The target is a PqqD family protein from Entotheonella: MQTSLPRQVIPKTDVLFQPLNGESILLNLYTEQYYSLDDVGTRMWELFKAHGHVDTVIQHLLAVYNVEEGHLRRDLAVLIDHLVAAKLVTTEV

The starting binder is a nanobody, numbered sequentially along its chain: QVQLQESGGGLVQAGGSLRLSCAASGSIVSRNATGWYRQAPGKQRELVAAILRRGGTIYANSVKGRFTISRDNAANTVYLQMNSLKPEDTAVYYCNVFRSLGLPDAESYWGQGTQVTVSS

In silico complex, binder last:
Amino acid sequence: MQTSLPRQVIPKTDVLFQPLNGESILLNLYTEQYYSLDDVGTRMWELFKAHGHVDTVIQHLLAVYNVEEGHLRRDLAVLIDHLVAAKLVTTEV
Amino acid sequence: QVQLQESGGGLVQAGGSLRLSCAASGSIVSRNATGWYRQAPGKQRELVAAILRRGGTIYANSVKGRFTISRDNAANTVYLQMNSLKPEDTAVYYCNVFRSLGLPDAESYWGQGTQVTVSS
């Protein structure tokens, strides 16, 4: 399976993030659309804000979660695709 | 298909109370974040309250301390208890299931709305 992850994921500045007990709500201020993230997705979002570089995010997630790297990469790919489609992030290859 | 049906709206005097209900088909309420939005004439739709999958709640500043969101997972129903109502609360209130970005096929769903009118 050739699903490449971008090198960087950069949250846009016009996105409001409301974390609550490990879950969160995101609001795209430009489109006025709301989205939710479960606890794993919220952690991924926080790491993108903190680091931006996908390889660094993967390293942090593997240190915390007992998960196979290939599975993690597939989950990240799904979330990143959704974040791009919702216009919540930009990416750099 | 998910269907959401709001009820409990009506006309009430300022200071009064109403309880809105949102009945959903299936088990959508227990598995998703859900919320209440409102839209007054000529205004943008705004989030009033949300309840997340694990039960955390979020409120707009304008309703904190007056409104309470809750749910009954067995009945697949979300509620909005509205106390100390003000004329500014007059709006059509909508129930919504949030789109979850972590799920491959998750979609957002809206009810048709219920009118709340608060007279002075």
């Amino acid at each position: 399976m050739q699903t490449s992850l971008p090198r960087q994921v950069i949250p846009k500045t016009d996105v409001l993030f409301q974390p609550l007990n490990g879950e969160s709500i995101l609001l795209n201020l430009y489109t006025e659309q709301y989205y939710s993230l479960d606890d794993v997705g919220t952690r991924m979002w926080e790491l993108f804000k903190a680091h931006g570089h996908v390889d660094t995010v993967i390293q942090h997630l593997l240190a915390v979660y007992n998960v196979e790297e290939g599975h993690l990469r597939r989950d990240l790919a799904v979330l990143i695709d959704h974040l791009v489609a919702a216009k919540l992030v930009t990416t750099e290859v | 298909q998910v269907q959401l049906q709001e009820s409990g709206g009506g006309l009430v005097q300022a200071g009064g109370s109403l309880r809105l209900s949102c009945a959903a088909s299936g088990s959508i309420v227990s598995r998703n974040a859900t919320g209440w939005y409102r839209q007054a004439p000529g205004k943008q739709r705004e989030l009033v309250a949300a309840i997340l999958r694990r039960g955390g709640t979020i409120y707009a500043n304008s309703v904190k301390g007056r409104f309470t969101i809750s749910r009954d997972n067995a009945a697949n129903t979300v509620y909005l208890q509205m106390n100390s109502l003000k004329p500014e609360d007059t709006a059509v209130y909508y129930c919504n299931v949030f789109r979850s970005l972590g799920l491959p096929d998750a979609e957002s769903y809206w009810g048709q709305g219920t009118q709340v009118t608060v007279s002075s």

The site spans target strands carrying L20, E23, I25 and Y34 to L37, with D38, D39 and the helix bearing H82 nearby. The nanobody's CDR2 sits around target L20 and E23, its framework leans on target Y34, and CDR3 pairs backbones with target S36. Every structure and outcome here is computed, and none is measured. Each trial edits the template, the best nanobody so far.

Would the F98W variant bind the target weaker than the template, or stronger?

Prediction: Probably neither. In CDR3, tryptophan rests on target I25 and Y34 as phenylalanine does, so the larger ring seems to add little. Polar contacts from the binder's Q44 and R54 drop away, and the template stays.

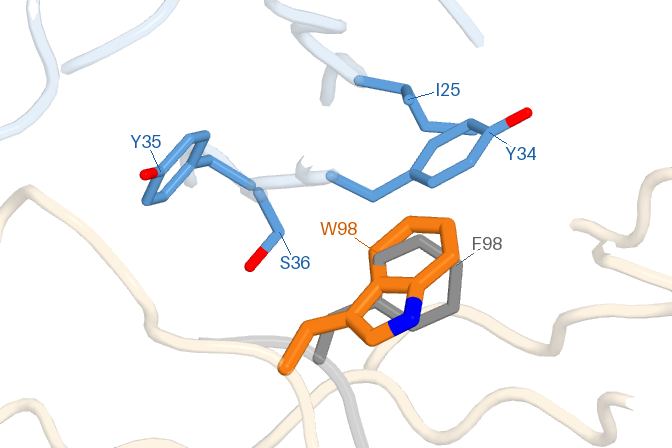
F98W beside target I25 and Y34, with the old side chain gray, the new one orange and target residues blue. These views use one predicted model apiece and draw its polar contacts as dashes; some don't hold up in repeat predictions, and the text doesn't count them.

Would you expect R54K/G56S to help this binder engage the target?

Prediction: Yes, it should help. In CDR2, lysine trades arginine's salt bridge with target E23 for one with D39 and gives up a hydrogen bond to N21. Serine settles against target L20, which glycine only grazes. Either edit could be responsible, and both enter the template.

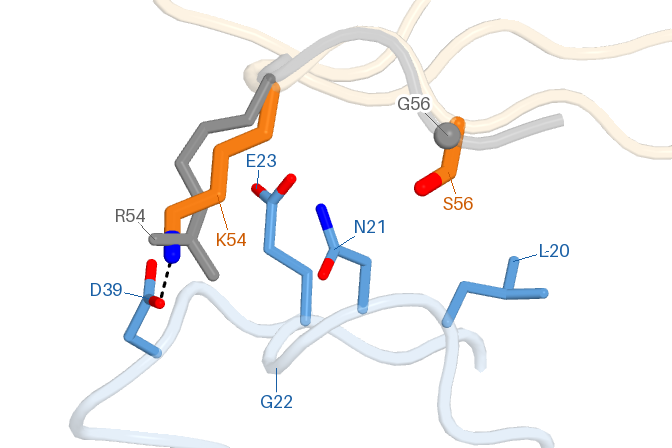
R54K/G56S with target L20, N21, E23 and D39.

Would F98I/L101Y disrupt binding?

Prediction: Yes, binding is likely disrupted. In the template, F98 covers target I25, Y34 and Y35, while L101, also in CDR3, nestles among target Y35, L37 and H82. The variant cannot be placed reliably, so the cause is uncertain. Neither edit is kept.

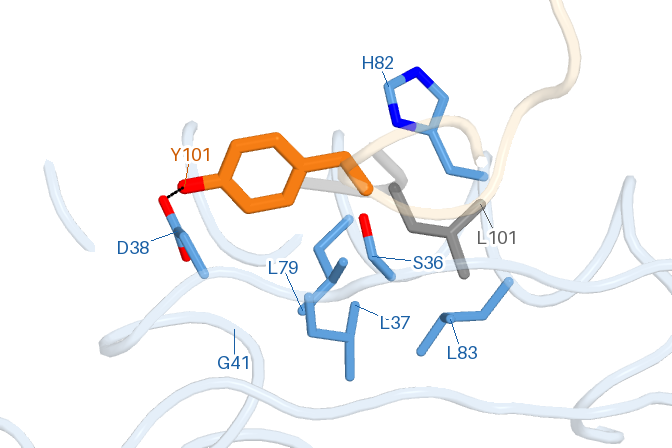
L101Y with target L37, L79, H82 and L83.

Would I58E/R99L bind more weakly or more strongly?

Prediction: Much more weakly, most likely. The binder's I58 lies on target Q18, L20 and I25, and its R99 on target Y35. A charge may suit the largely greasy patch at 58 poorly, but no dependable pose emerges to show this. The pair is dropped.

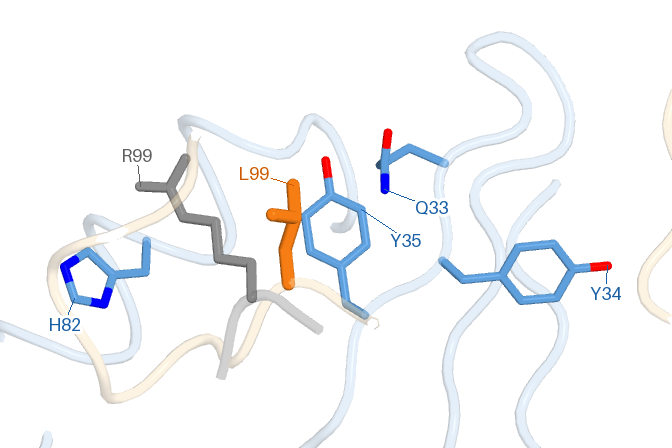
R99L with target Y34, Y35 and H82.

Should S56N/I58V help engagement?

Prediction: No, it should hinder it. Asparagine adds hydrogen bonds to target N21, E23 and the L20 backbone, while the shorter valine keeps L20 but loses Q18 and I25. The new bonds may not repay the lost packing, and the template stands.

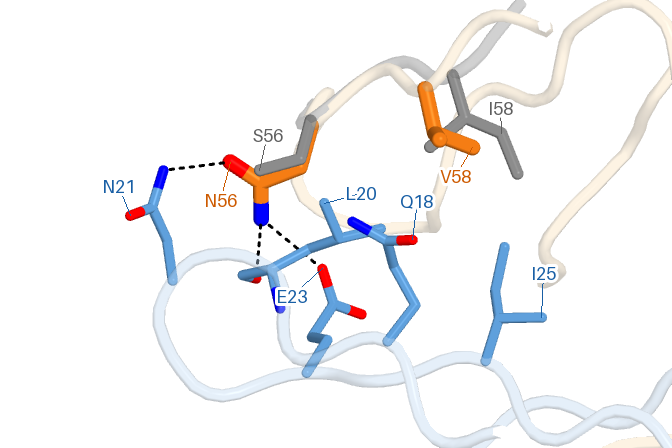
S56N/I58V with target Q18, L20, N21, E23 and I25.

Would S56R/I58V disrupt binding?

Prediction: Yes, probably severely. A long, charged arginine replaces the small serine against target L20. The same valine fares less badly alongside asparagine, which suggests arginine fits poorly, though the pose is too uncertain to say how. Both edits are discarded.

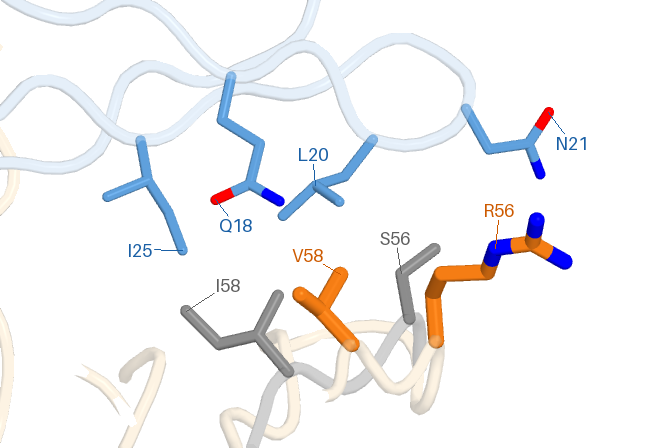
S56R/I58V with target Q18, L20, N21 and I25.

Would the L101V variant bind weaker or stronger?

Prediction: Weaker, most likely. Valine keeps the backbone pairing with target S36 and picks up L79 and L83, but stops packing on H82. Leucine's longer reach may suit this hydrophobic pocket better, and it stays.

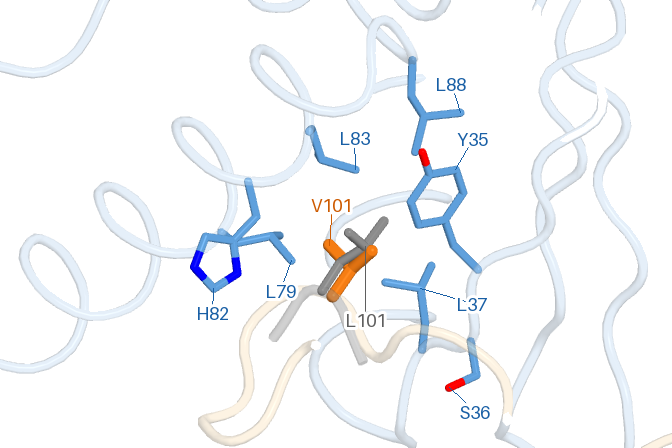
L101V with target Y35, L37, L79, H82 and L83.

Would you expect S100Q to help?

Prediction: Yes, it should help greatly. In CDR3, serine hardly meets target S36, whereas the longer glutamine donates a hydrogen bond to target D38, plausibly the source of the gain. The binder's G102 takes over from L101 in bonding to target H82, and L101 leaves target L37. Q100 joins the template.

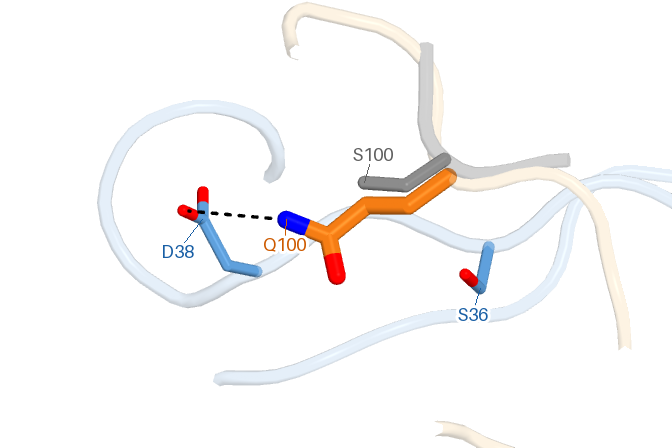
S100Q with target S36 and D38.

Would L101H/P104H disrupt binding?

Prediction: Yes, heavy disruption is expected. Polar rings replace the leucine on target Y35 and H82 and the CDR3 proline on target V78. Nonpolar side chains may suit these surfaces better, but there is no trustworthy pose to check. The template is unchanged.

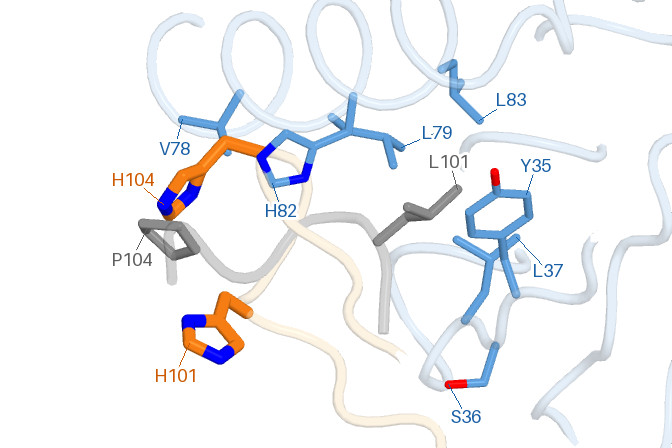
L101H/P104H laid onto the earlier design's pose, with target Y35, V78 and H82.

Would G102K/L103E bind more weakly or more strongly?

Prediction: Far more weakly, most likely. Lysine forms a salt bridge with target D38, and the backbone bond to target H82 passes from binder position 102 to 103. The binder's Q100 loses its bond to D38, perhaps displaced by the lysine. Neither edit is kept.

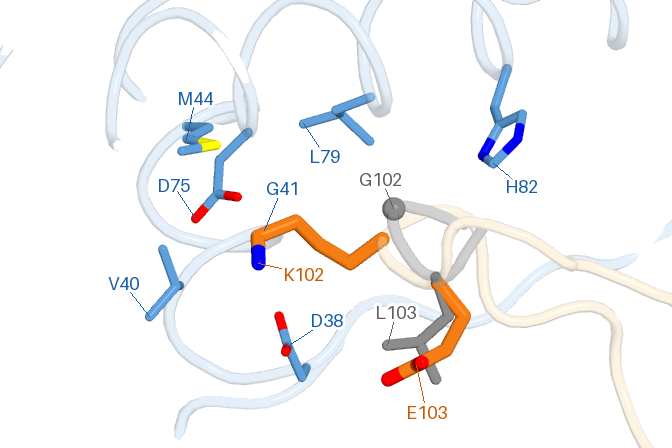
G102K/L103E with target D38, M44, L79 and H82.

Should K54N help the binder engage?

Prediction: No, engagement seems unaffected. Asparagine keeps the contacts with target E23 and exchanges the D39 salt bridge for hydrogen bonds to the L20 and N21 backbone. A positive charge here appears optional, though lysine stays.

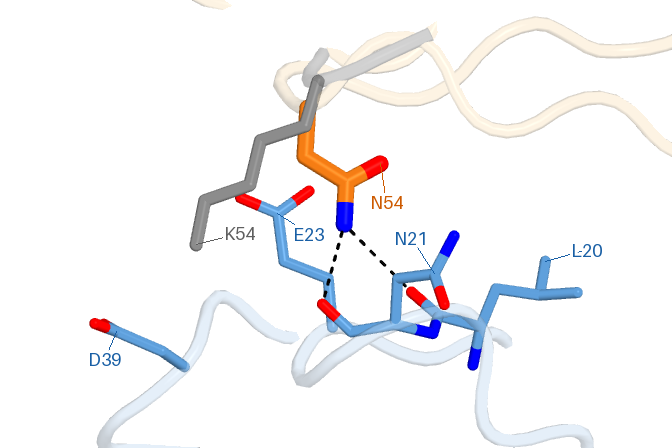
K54N with target L20, N21, E23 and D39.

Would K54R/R99G disrupt binding?

Prediction: Yes, binding looks disrupted. Arginine forms salt bridges with target E23 and D39. Glycine preserves the backbone pairing with target S36 but has no side chain to lay on Y35, and the binder's L52 and S56 also lose packing. The two edits cannot be judged separately, and both are dropped.

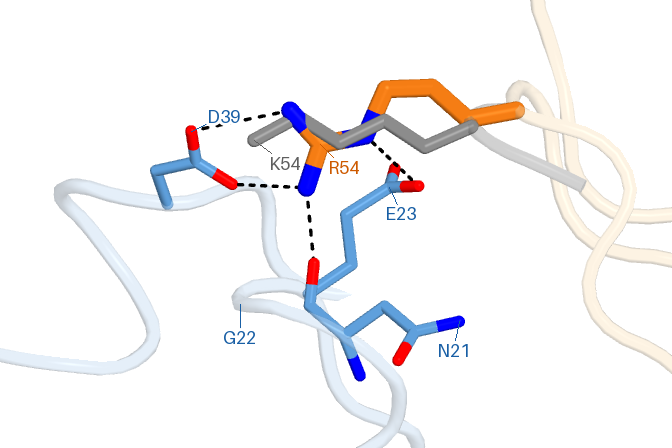
K54R with target N21, E23 and D39.

Would the R53H/F98V variant bind weaker or stronger?

Prediction: Much weaker, most likely. Histidine in CDR2 touches target E23 without arginine's salt bridge, and valine contacts target Y34, Y35 and S36 but misses I25. Either loss could matter, and the template stands.

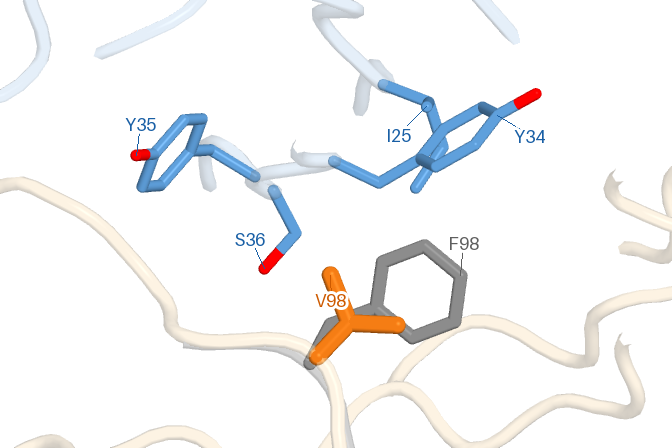
F98V with target I25, Y34, Y35 and S36.

Would you expect K54T/F98L to help?

Prediction: No, it should hinder engagement badly. Threonine hydrogen-bonds to target E23, but the salt bridges to target D39 and from the binder's R53 to E23 disappear. Leucine keeps target I25 and Y34 and loses Y35. Since K54N is tolerated, suspicion falls on the missing ring or R53's lost bridge. The pair is set aside.

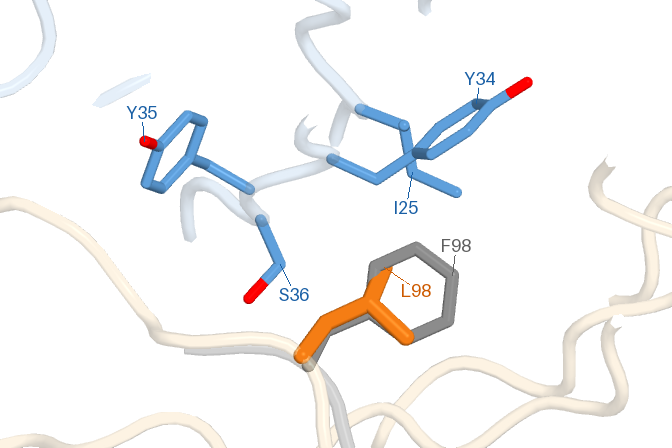
F98L with target I25, Y34, Y35 and S36.

Would L52M/I58L disrupt binding?

Prediction: No, it should enhance binding. In CDR2, flexible methionine covers the same target L20, E23, S24 and I25 as leucine, while L58 keeps only target Q18. The contacts do not explain the gain. Both edits enter the template.

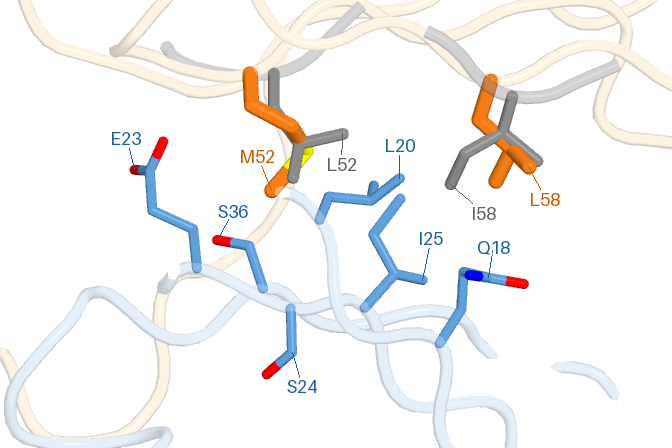
L52M/I58L with target Q18, L20, E23, S24 and I25.

On this template, would L101V bind weaker or stronger?

Prediction: Far weaker, most likely. Valine again leaves target H82, contacting L37, L79 and L83. This time the binder's Q100 also loses its bond to target D38 and its P104 leaves target V78, which may explain the steeper cost. Leucine stays.

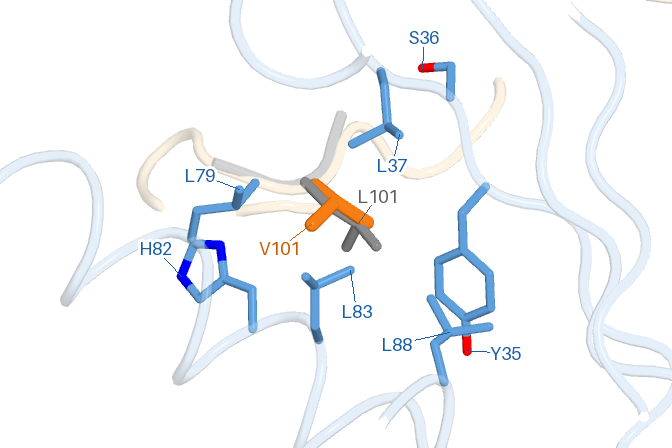
L101V with target Y35, L37, L79, H82 and L83.

Should A50N help engagement?

Prediction: No, it should hinder it. Alanine in CDR2 only brushes target I25, whereas asparagine presses against it, and the binder's M52 loses target E23. A polar amide may be unwelcome on this greasy side chain, and alanine is retained.

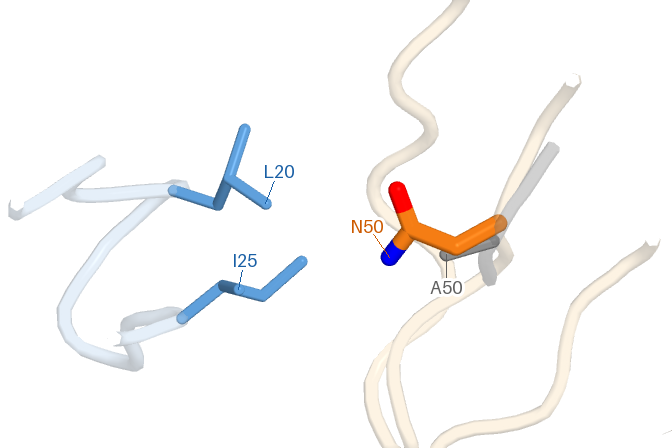
A50N with target L20 and I25.

Would R53N/L101F disrupt binding?

Prediction: Yes, probably severely. Asparagine scarcely reaches target E23, ending the salt bridge. Phenylalanine spreads onto target L37, L83, A86 and L88, but the binder's Q100 loses its bond to D38 and its P104 leaves V78. The wider packing seems not to compensate, and neither edit is kept.

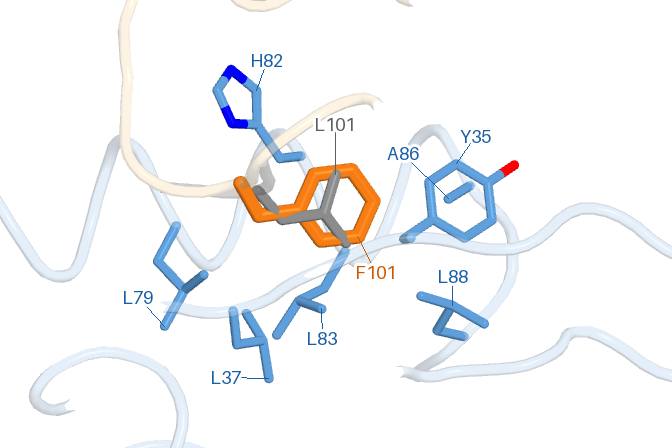
L101F with target Y35, H82, L83, A86 and L88.

Would Q100L/L101K bind more weakly or more strongly?

Prediction: Much more weakly, most likely. L100 abandons target D38 for the pocket around Y35 and H82, while K101 is left skimming H82. Backbone pairing with target S36 is lost at binder positions 99 and 101, suggesting the loop shifts to bury leucine instead of a charge. The template stays.

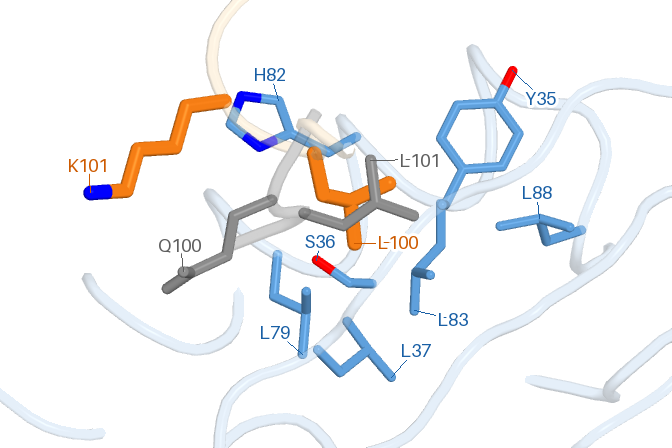
Q100L/L101K with target Y35, S36, L37 and H82.

The best design carries L52M/R54K/G56S/I58L/S100Q and is predicted, with a confidently modelled interface, to bind far better than the start: QVQLQESGGGLVQAGGSLRLSCAASGSIVSRNATGWYRQAPGKQRELVAAIMRKGSTLYANSVKGRFTISRDNAANTVYLQMNSLKPEDTAVYYCNVFRQLGLPDAESYWGQGTQVTVSS

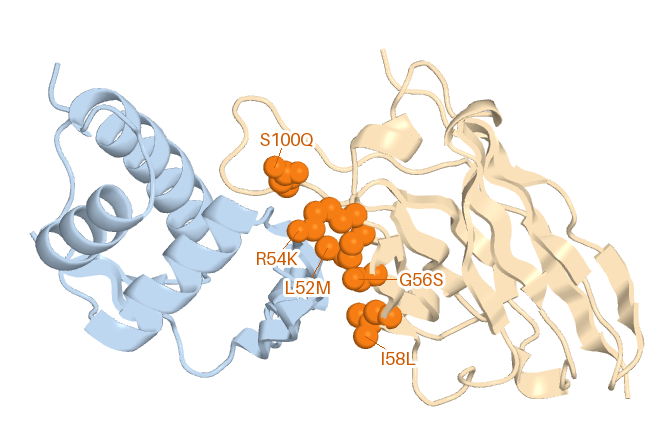
The final complex, target pale blue and binder pale orange, with side chains that differ from the start as orange spheres.

The predictions favor a CDR3 whose backbone pairs with target S36 at positions 99 and 101. They favor glutamine at 100 reaching target D38, the clearest single gain, and leucine at 101 against target Y35 and H82. An aromatic ring at 98 appears to suit target I25 and Y34, and the best design retains R99, G102 and P104.

In CDR2, they favor R53 paired with target E23, lysine or asparagine at 54, small residues at 50 and 56, and methionine at 52 together with leucine at 58. They disfavor valine at 101 and asparagine at 50 and, less certainly because those edits come in pairs, charges at 56, 58, 101 or 102. Extra contacts tend not to pay when the hold on target S36, D38 or E23 is given up.